Side-chain swaps in a minibinder for an Algoriphagus lipocalin-like protein

The site on this target, a lipocalin-like domain-containing protein from Algoriphagus, mixes aromatic rings with hydroxyls and charged groups across strands and loops. A binder has to cover the nonpolar surface while leaving the polar groups either a partner or access to water. The structures and binding outcomes here come from a prediction model, so they are plausible estimates rather than measurements.

Target sequence: MKTKLLPLFALFFILFSCNDDDEISPNAKIEGKYRYNSEGNMSWIDKTFNFVDVMEFKSDGTVTGESYTTDLGSDTILGYRGYFSGSYTIIEGKVTITYSKSYHMGVEDVNYIPKEELIQSQEEGYTSDYVNSEDYSQLSFICPSNAYCTFLPVYVKVN

Starting binder, 66 residues: DRRILIEKGVRVISPDPFNLDPENIFPDAPVPPGFELLEIEPRSARRVPGQAAWDVDVDVILRERR

The two are predicted to dock like this:
């Protein structure tokens, strides 16, 4: 026995589907590039550099990042300190990045090297947690509960 | 005469694993009553992916105050 309510329920399905289609997913909301800048010097040269860390989140659940160095007040990339690729999940505004490939400097006491000279490391199950601000403009690093952190970077969303 | 305590297996995330200043690592960390932080000895370190930082396993050396 089918009632007239089933046809109305089919219209309700259409309305329900339209409501669901109008919601923006967390991945779509976080999608984009985020930047963190710090001043530093990792060498014996008496000079301060601008250390730039960028992460790019894609709606498909992948994330990439680059760490490069510029002179203070400049956008010109002098070289790189690292880059990575991985995946992420979002649960109630908490962003967890799982790294699949990571590259870093094979030498110390320098502020940057050519990107192609970075060496690959395998990061088996290494994760980092971030909290997204309510307006999605910031990603704040969450120090692991079993660690002490000497810095707490806050990434700011850029274009 | 002054007691030394070693807290092993302390995890530190820092941009400089070779210059671990106790005041930079533990500005608000609880030090047991009657003790002061003497030094931090790095035991091992690994790169934090995507950050110019290190995940460091340290020993924390405390000295009885006075």
């Amino acid at each position: 026995m089918k009632t007239k309510l089933l046809p109305l329920f089919a219209l309700f399905f259409i309305l329900f589907s339209c409501n669901d289609d109008d919601e923006i997913s967390p991945n779509a909301k976080i999608e984009g590039k985020y930047r963190y800048n710090s001043e530093g010097n990792m060498s014996w040269i008496d000079k301060t550099f601008n250390f730039v860390d960028v992460m790019e989140f894609k709606s498909d659940g992948t994330v990439t990042g680059e760490s490069y160095t510029t002179d203070l007040g400049s956008d010109t990339i002098l070289g790189y300190r690292g880059y990575f690729s991985g995946s992420y999940t979002i649960i109630e505004g908490k962003v967890t990045i799982t790294y699949s490939k990571s590259y870093h400097m094979g030498v110390e006491d320098v502020n940057y090297i050519p990107k192609e000279e970075l060496i690959q490391s395998q990061e088996e199950g290494y994760t980092s947690d971030y909290v997204n601000s309510e307006d999605y403009s910031q990603l704040s690093f969450i120090c692991p509960s079993n660690a002490y952190c000497t810095f707490l970077p806050v990434y700011v969303k850029v274009n | 005469d002054r007691r030394i305590l070693i807290e092993k297996g302390v995890r530190v995330i820092s941009p400089d694993p070779f210059n671990l200043d106790p005041e930079n690592i533990f500005p608000d960390a609880p030090v047991p009553p009657g003790f002061e932080l003497l030094e931090i000895e790095p035991r091992s370190a690994r790169r934090v992916p995507g950050q110019a930082a290190w995940d460091v396993d340290v020993d924390v050396i405390l000295r009885e105050r006075r």

Each candidate is made from the parent, the best design up to that point, and is compared with it. Swaps are always in the binder, and residues of the target are labelled as such.

Candidate 1. S14A/F26R changes a strand serine that hydrogen-bonds to target T150 and a loop phenylalanine that rests on target Y148. Predicted binding is essentially unchanged, and the parent stays. A14 only grazes target T150 and F151, and R26 hardly reaches target Y148. Either the old contacts matter little in this parent or the swaps offset each other.

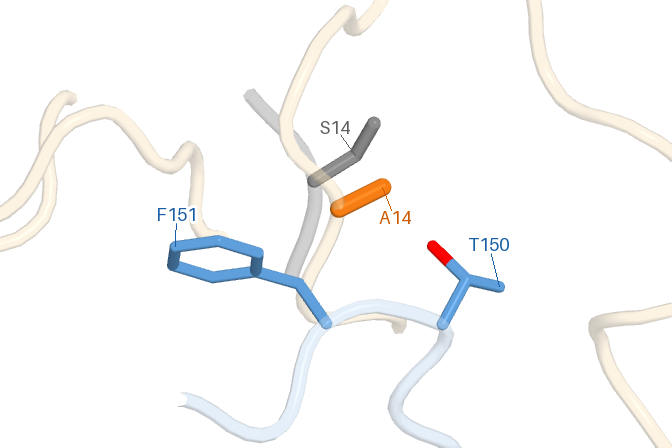
S14A beside target T150 and F151, with the old side chain in gray, the new one in orange and target residues in blue. Dashes in these pictures mark polar contacts in a single prediction; the discussion ignores those that don't recur across predictions.

Candidate 2. R47F replaces a strand arginine that lies against target H104. The swap is predicted to improve binding and is carried forward. F47 settles against target S67 and R81, while binder F18 gains contact with target V107 and D109. A neutral ring probably suits this spot because it supplies packing surface without bringing a positive charge near target R81.

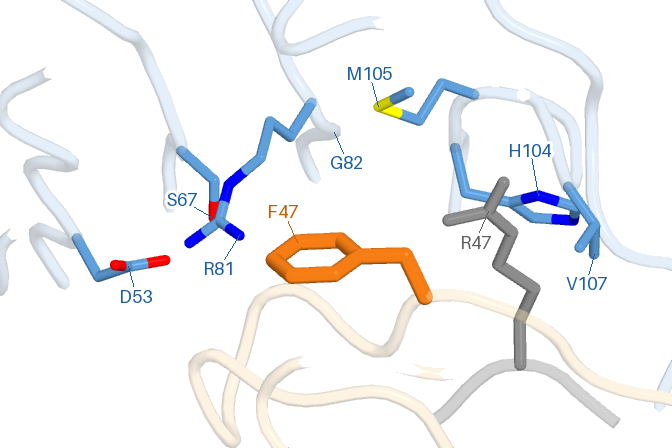
R47F among target residues including S67, R81, G82 and H104.

Candidate 3. E39Q/Q51D/W54Y alters a loop and two strands. E39 has no lasting target contact, Q51 in the loop hydrogen-bonds to target Y126 and S128 and touches F141, and W54 covers target M42, M105, G106 and V107. By the model, this candidate is less likely to bind. D51 bonds to target Y130 and Y155 instead, and Y54 merely brushes the methionines. The smaller ring or the cost of burying a carboxylate could be responsible.

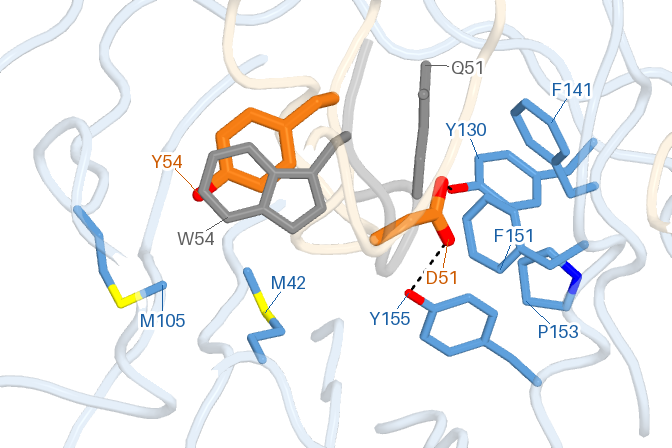
Q51D and W54Y, with target residues including M42, M105, Y130 and Y155.

Candidate 4. N24A/W54N exchanges a loop asparagine at the fringe of target T150 and the tryptophan lying across target M42 and M105 to V107. The pair is predicted to impair binding. A24 sits against target T150, but N54 keeps no stable contact. A short polar amide is a poor substitute for a broad indole, so the uncovered patch is the likelier cause.

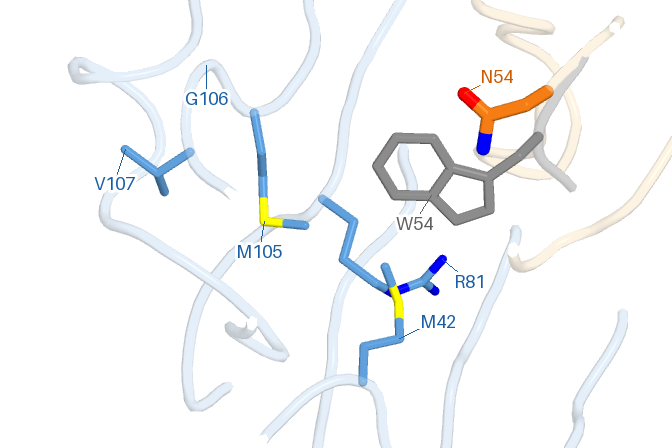
W54N near target M42, M105, G106 and V107.

Candidate 5. N24L/P30D involves two loop residues: N24 skims target T150, and P30 makes no consistent contact. The model finds this candidate more likely to bind, and it becomes the parent. D30 hydrogen-bonds to target Y148, binder P27 now leans on that ring, and the backbone of binder I13 gains a bond to target T150. L24 has no steady partner here, so the gain plausibly arises around the tyrosine, although the swaps are not tested apart.

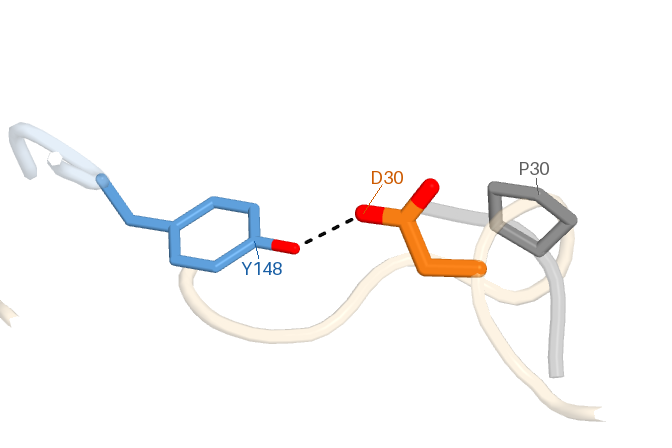
P30D next to target Y148.

Candidate 6. F18W/D55P changes a loop ring that meets target V107, E108 and D109, and a strand aspartate bonded to target Y126. Modelled binding is impaired. W18 retains only target V107, P55 scarcely touches target Y126, and binder R11 loses its hydrogen bonds to target Y126 and N146. Proline has no backbone NH and may disturb the strand, or the larger ring may fit poorly.

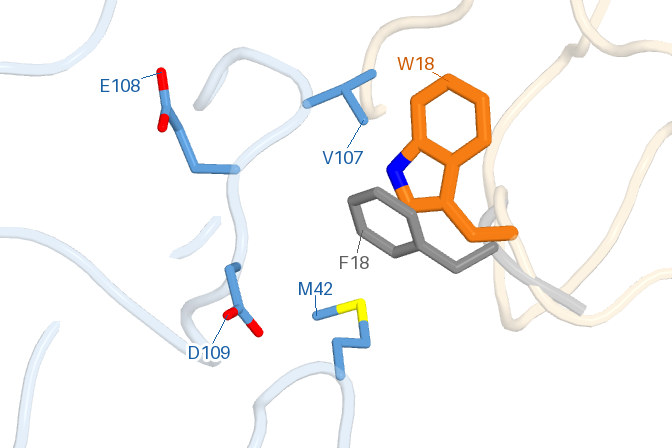
F18W with target M42, V107, E108 and D109.

Candidate 7. D55L alone replaces the aspartate that hydrogen-bonds to target Y126. By the model, it is about as likely to bind as the parent, which is retained. Leucine packs against the same tyrosine, and binder F47 gains a backbone bond with target M105, perhaps making up for the lost polar contact. R11 gives up the same bonds as in candidate 6, so their loss alone is unlikely to explain that result.

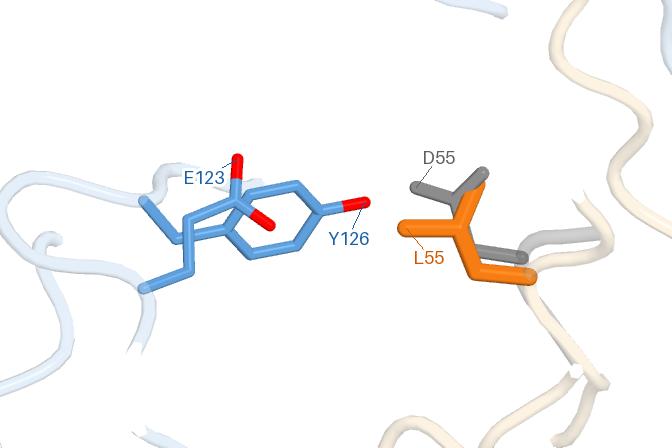
D55L beside target E123 and Y126.

Candidate 8. R11K/P17A/A45L includes a strand arginine that hydrogen-bonds to target Y126 and N146 and lies along P144 and A147. Binder P17 and A45 just reach target M42 and V107, respectively. Together the swaps are predicted to impair binding. K11 keeps the backbone pairing with target Y148 but neither side-chain bond, A17 stays peripheral, and L45 finds no partner. Binder F18 and W54 also lose some contact with the target loop at G106 and V107, so the cost may be spread out.

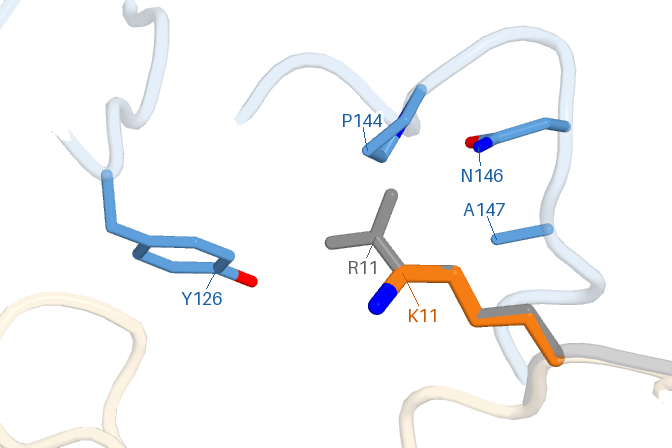
R11K with target Y126, P144, N146 and A147.

Candidate 9. S14A/I25A/R46T shortens three side chains. S14 bonds to target T150, I25 grazes target Y148 and T150 from a loop, and the strand residue R46 contacts target H104 and Y126 and forms a salt bridge with E123. The result is more likely to bind, by the model, and all three swaps pass into the parent. A14 rests on target T150, A25 remains marginal, and T46 and binder F47 both meet target H104. Threonine's preference for strands may outweigh the lost salt bridge, but the contacts give no clear explanation.

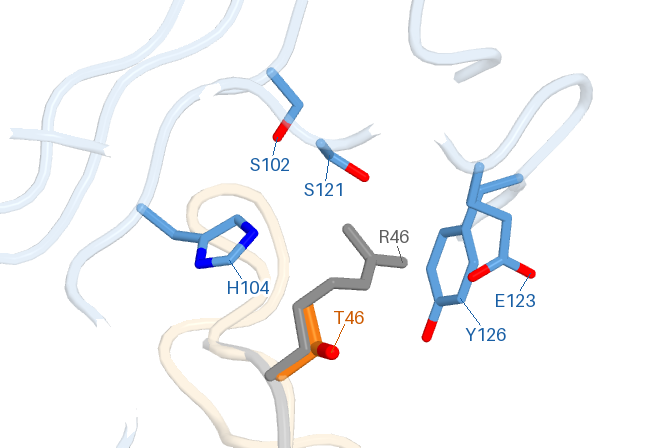
R46T among target residues including H104, E123 and Y126.

Candidate 10. P17D/Q51Y replaces a loop proline in slight contact with target M42 and the glutamine bonded to target Y126 and S128. The model rates the candidate less likely to bind. Y51 lies against target S128, F141 and P144 without those hydrogen bonds, while D17 only brushes target N41 and M42. The tyrosine may be too bulky, or losing proline may rearrange its loop, where binder F18 slips off target V107.

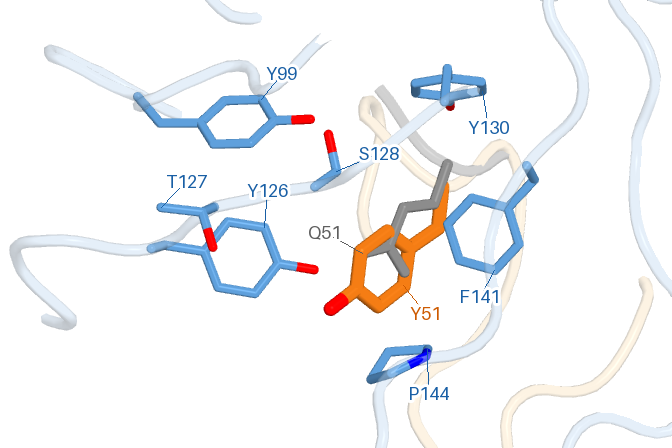
Q51Y with target residues including Y126, S128, F141 and P144.

Candidate 11. A14N/P49L/W54V touches separate parts of the interface. A14 sits on target T150, and W54 spans target M42 and M105 to V107. P49, in a loop, fits against target G82, Y83 and F84 and bonds through its backbone to target S67. Predicted binding is severely impaired. N14 hydrogen-bonds to target T150, but L49 hardly reaches target F84 and Y99, and V54 loses steady contact. Giving up both the proline's fit and the indole's coverage probably costs far more than the new bond returns.

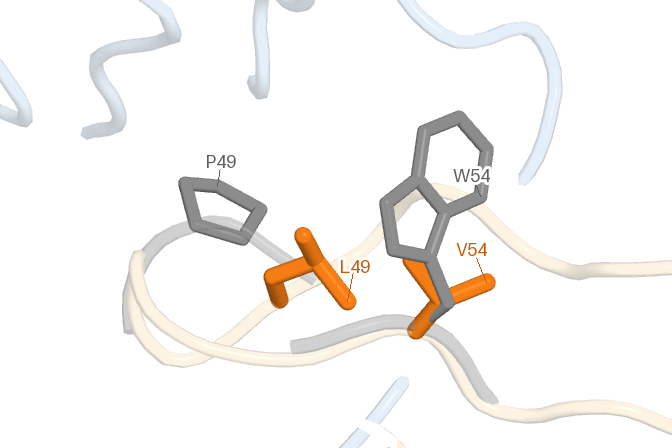
P49L and W54V, with the old binder laid onto the new pose and no target residue close enough to draw.

Candidate 12. Q51M swaps the loop amide that bonds to target Y126 and S128 and touches F141. The model sees no real change in binding, so Q51 stays. Methionine nestles against target F141, F151 and P153. A flexible, uncharged chain can apparently trade hydrogen bonds for nonpolar packing here, which the aspartate and tyrosine of earlier candidates may do less easily.

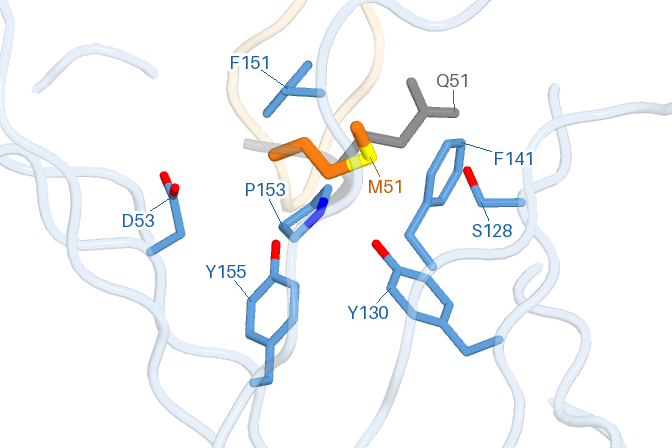
Q51M among target residues including S128, F141, F151 and P153.

Candidate 13. F26R/P27S changes adjacent loop residues that both press on target Y148. This candidate is far less likely to bind, by the model. R26 has no lasting contact and S27 only a faint one, suggesting that the tyrosine loses useful nonpolar cover. F26R was tolerated in candidate 1, which points toward P27S or the combination, though the parent was different then.

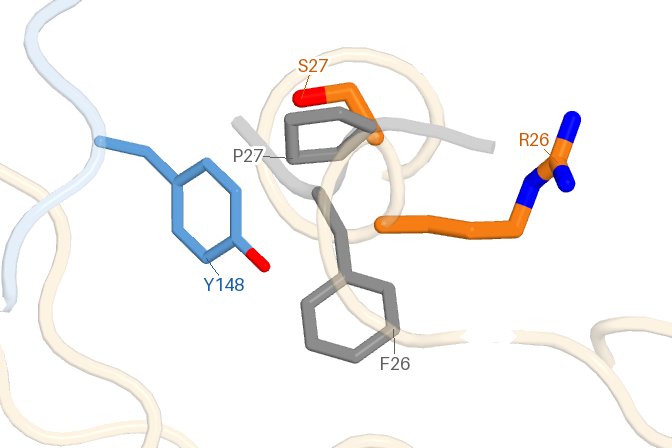
F26R and P27S around target Y148.

Candidate 14. A14R/A52D/D55E enlarges three strand residues: A14 rests on target T150, A52 on target Y36 and D53, and D55 bonds to target Y126. The swaps are predicted to impair binding greatly, and the binder shifts on the target. R14 forms a salt bridge with target D53 but lies near the positive charge of target R81. Binder D52 pairs with that arginine, and E55 keeps the tyrosine bond. The alanine sites probably lack room for these charged groups in the original pose.

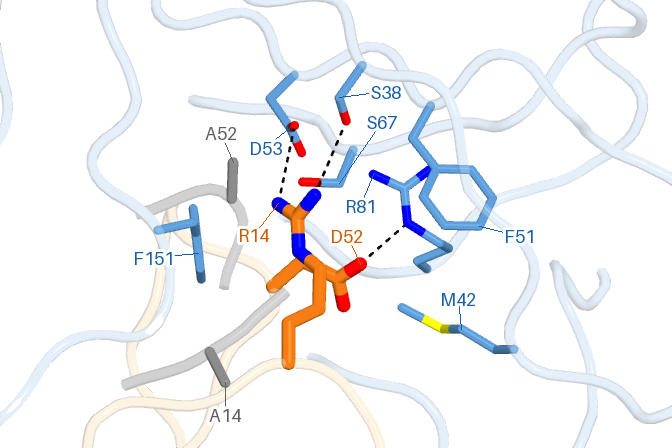
A14R and A52D, with target residues including M42, D53, R81 and F151.

Candidate 15. R11I/I13L alters the strand whose backbone pairs with target Y148 and T150. R11 also bonds to target Y126 and N146, and I13 fits among target F141, P144, A147 and C149. Binding becomes less likely, according to the model. The backbone pairing survives, but I11 cannot make side-chain hydrogen bonds, and L13 loses target P144 and A147. Side-chain fit along this strand seems to matter even when the backbone is satisfied.

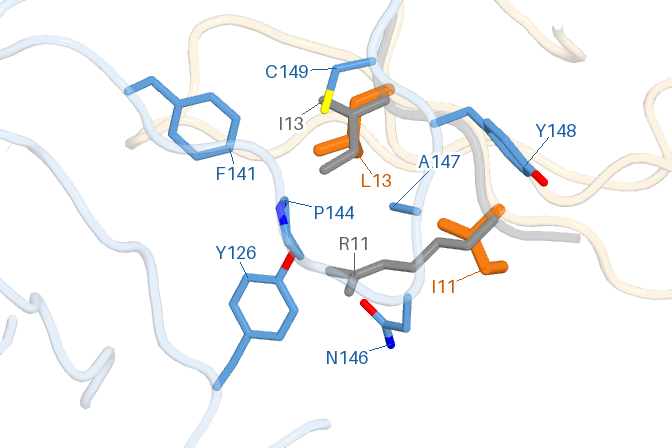
R11I and I13L, with target residues including Y126, F141, P144, N146 and A147.

Candidate 16. F26M/A53D replaces the loop ring on target Y148 and a strand alanine against target F151. The model predicts a large impairment of binding. Neither new side chain holds a contact, and binder D30 no longer packs against target Y148. A carboxylate facing a phenyl ring would shed water without gaining a partner, which makes A53D a likely contributor, although F26M may share the cost.

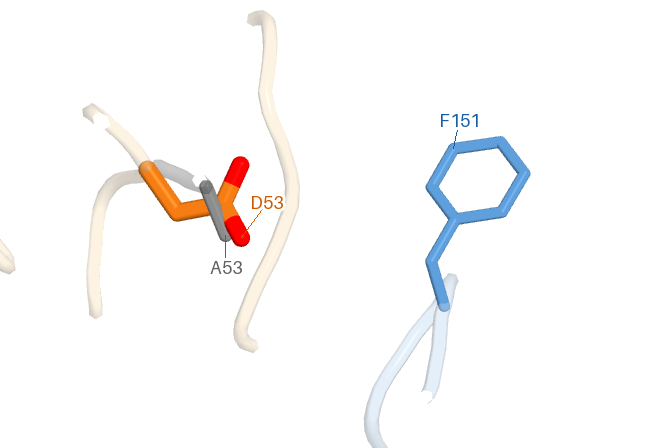
A53D beside target F151.

Candidate 17. P15A/D16L changes a loop proline lying on target F151 and an aspartate at the edge of target N41 and M42. By the model, the candidate is less likely to bind. L16 gains packing with target M42, while A15 only skims target M42, T150 and F151. The new contact may not make up for the proline's rigidity and its fit against the aromatic ring.

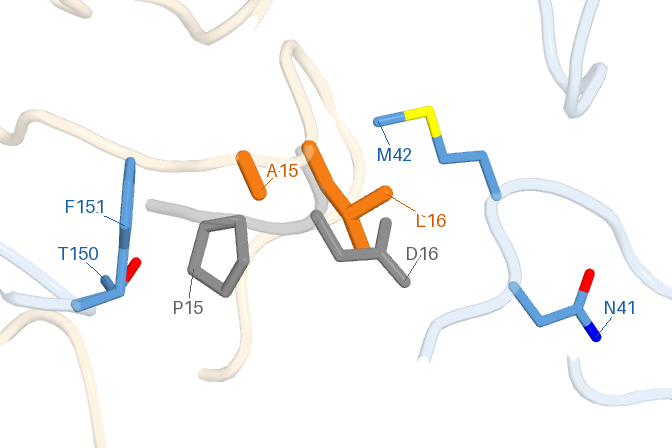
P15A and D16L with target N41, M42, T150 and F151.

Candidate 18. D30V replaces the loop aspartate that both touches and hydrogen-bonds to target Y148. This single swap is predicted to impair binding sharply. Valine still contacts the tyrosine but cannot form the bond, and binder R11 loses its bond to target Y126. That second loss also occurs in candidate 12 without a predicted penalty, so the polar contact at position 30 is probably what counts.

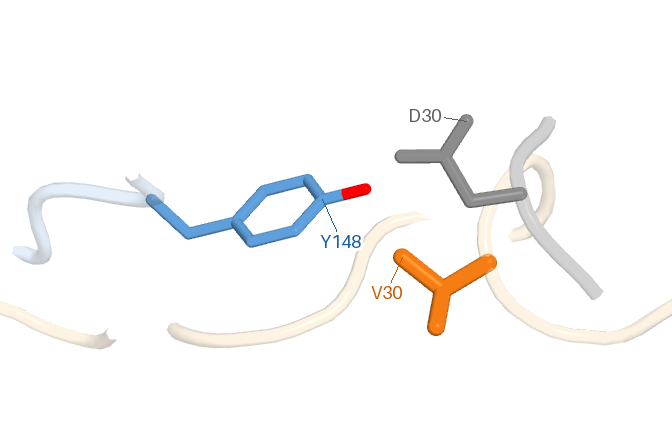
D30V next to target Y148.

The best design overall is candidate 9, which carries S14A/N24L/I25A/P30D/R46T/R47F. By the model it is far more likely to bind than the start, and its interface is predicted with confidence.

Final binder: DRRILIEKGVRVIAPDPFNLDPELAFPDADVPPGFELLEIEPRSATFVPGQAAWDVDVDVILRERR

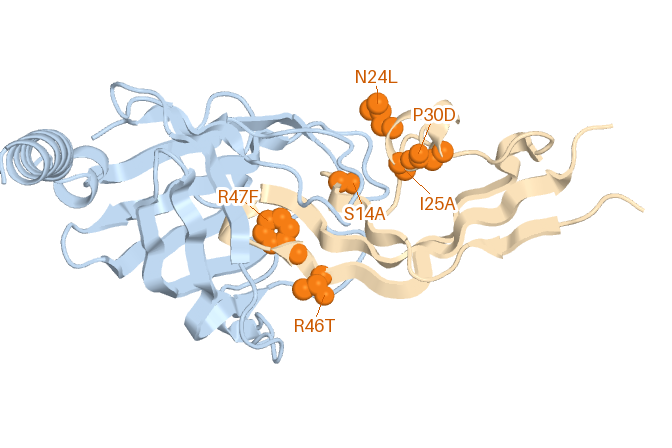
The final complex, with the target in pale blue, the binder in pale orange and the side chains that differ from the start as orange spheres.

The predictions favor a binder strand that pairs with the target backbone at Y148 and T150, with binder R11 and I13 fitted around target P144 and A147. Beside it, they favor a loop that gives target Y148 both nonpolar cover, from binder F26 and P27, and a hydrogen-bond acceptor, from binder D30. Elsewhere they favor aromatic side chains at binder positions 47 and 54, with phenylalanine near target R81 and tryptophan across target M42 and M105 to V107. Binder prolines at 15 and 49 and small residues at 14, 52 and 53 complete the fit. Single swaps support F47 and D30, while the other preferences are inferred from combinations.

Binder position 51 accepts methionine as well as glutamine, and position 55 accepts leucine as well as aspartate, with little predicted change. The predictions argue against shrinking W54, making position 30 nonpolar, removing the prolines that lie on target rings, or putting charged side chains into the close-fitting alanine sites, even where a salt bridge can form.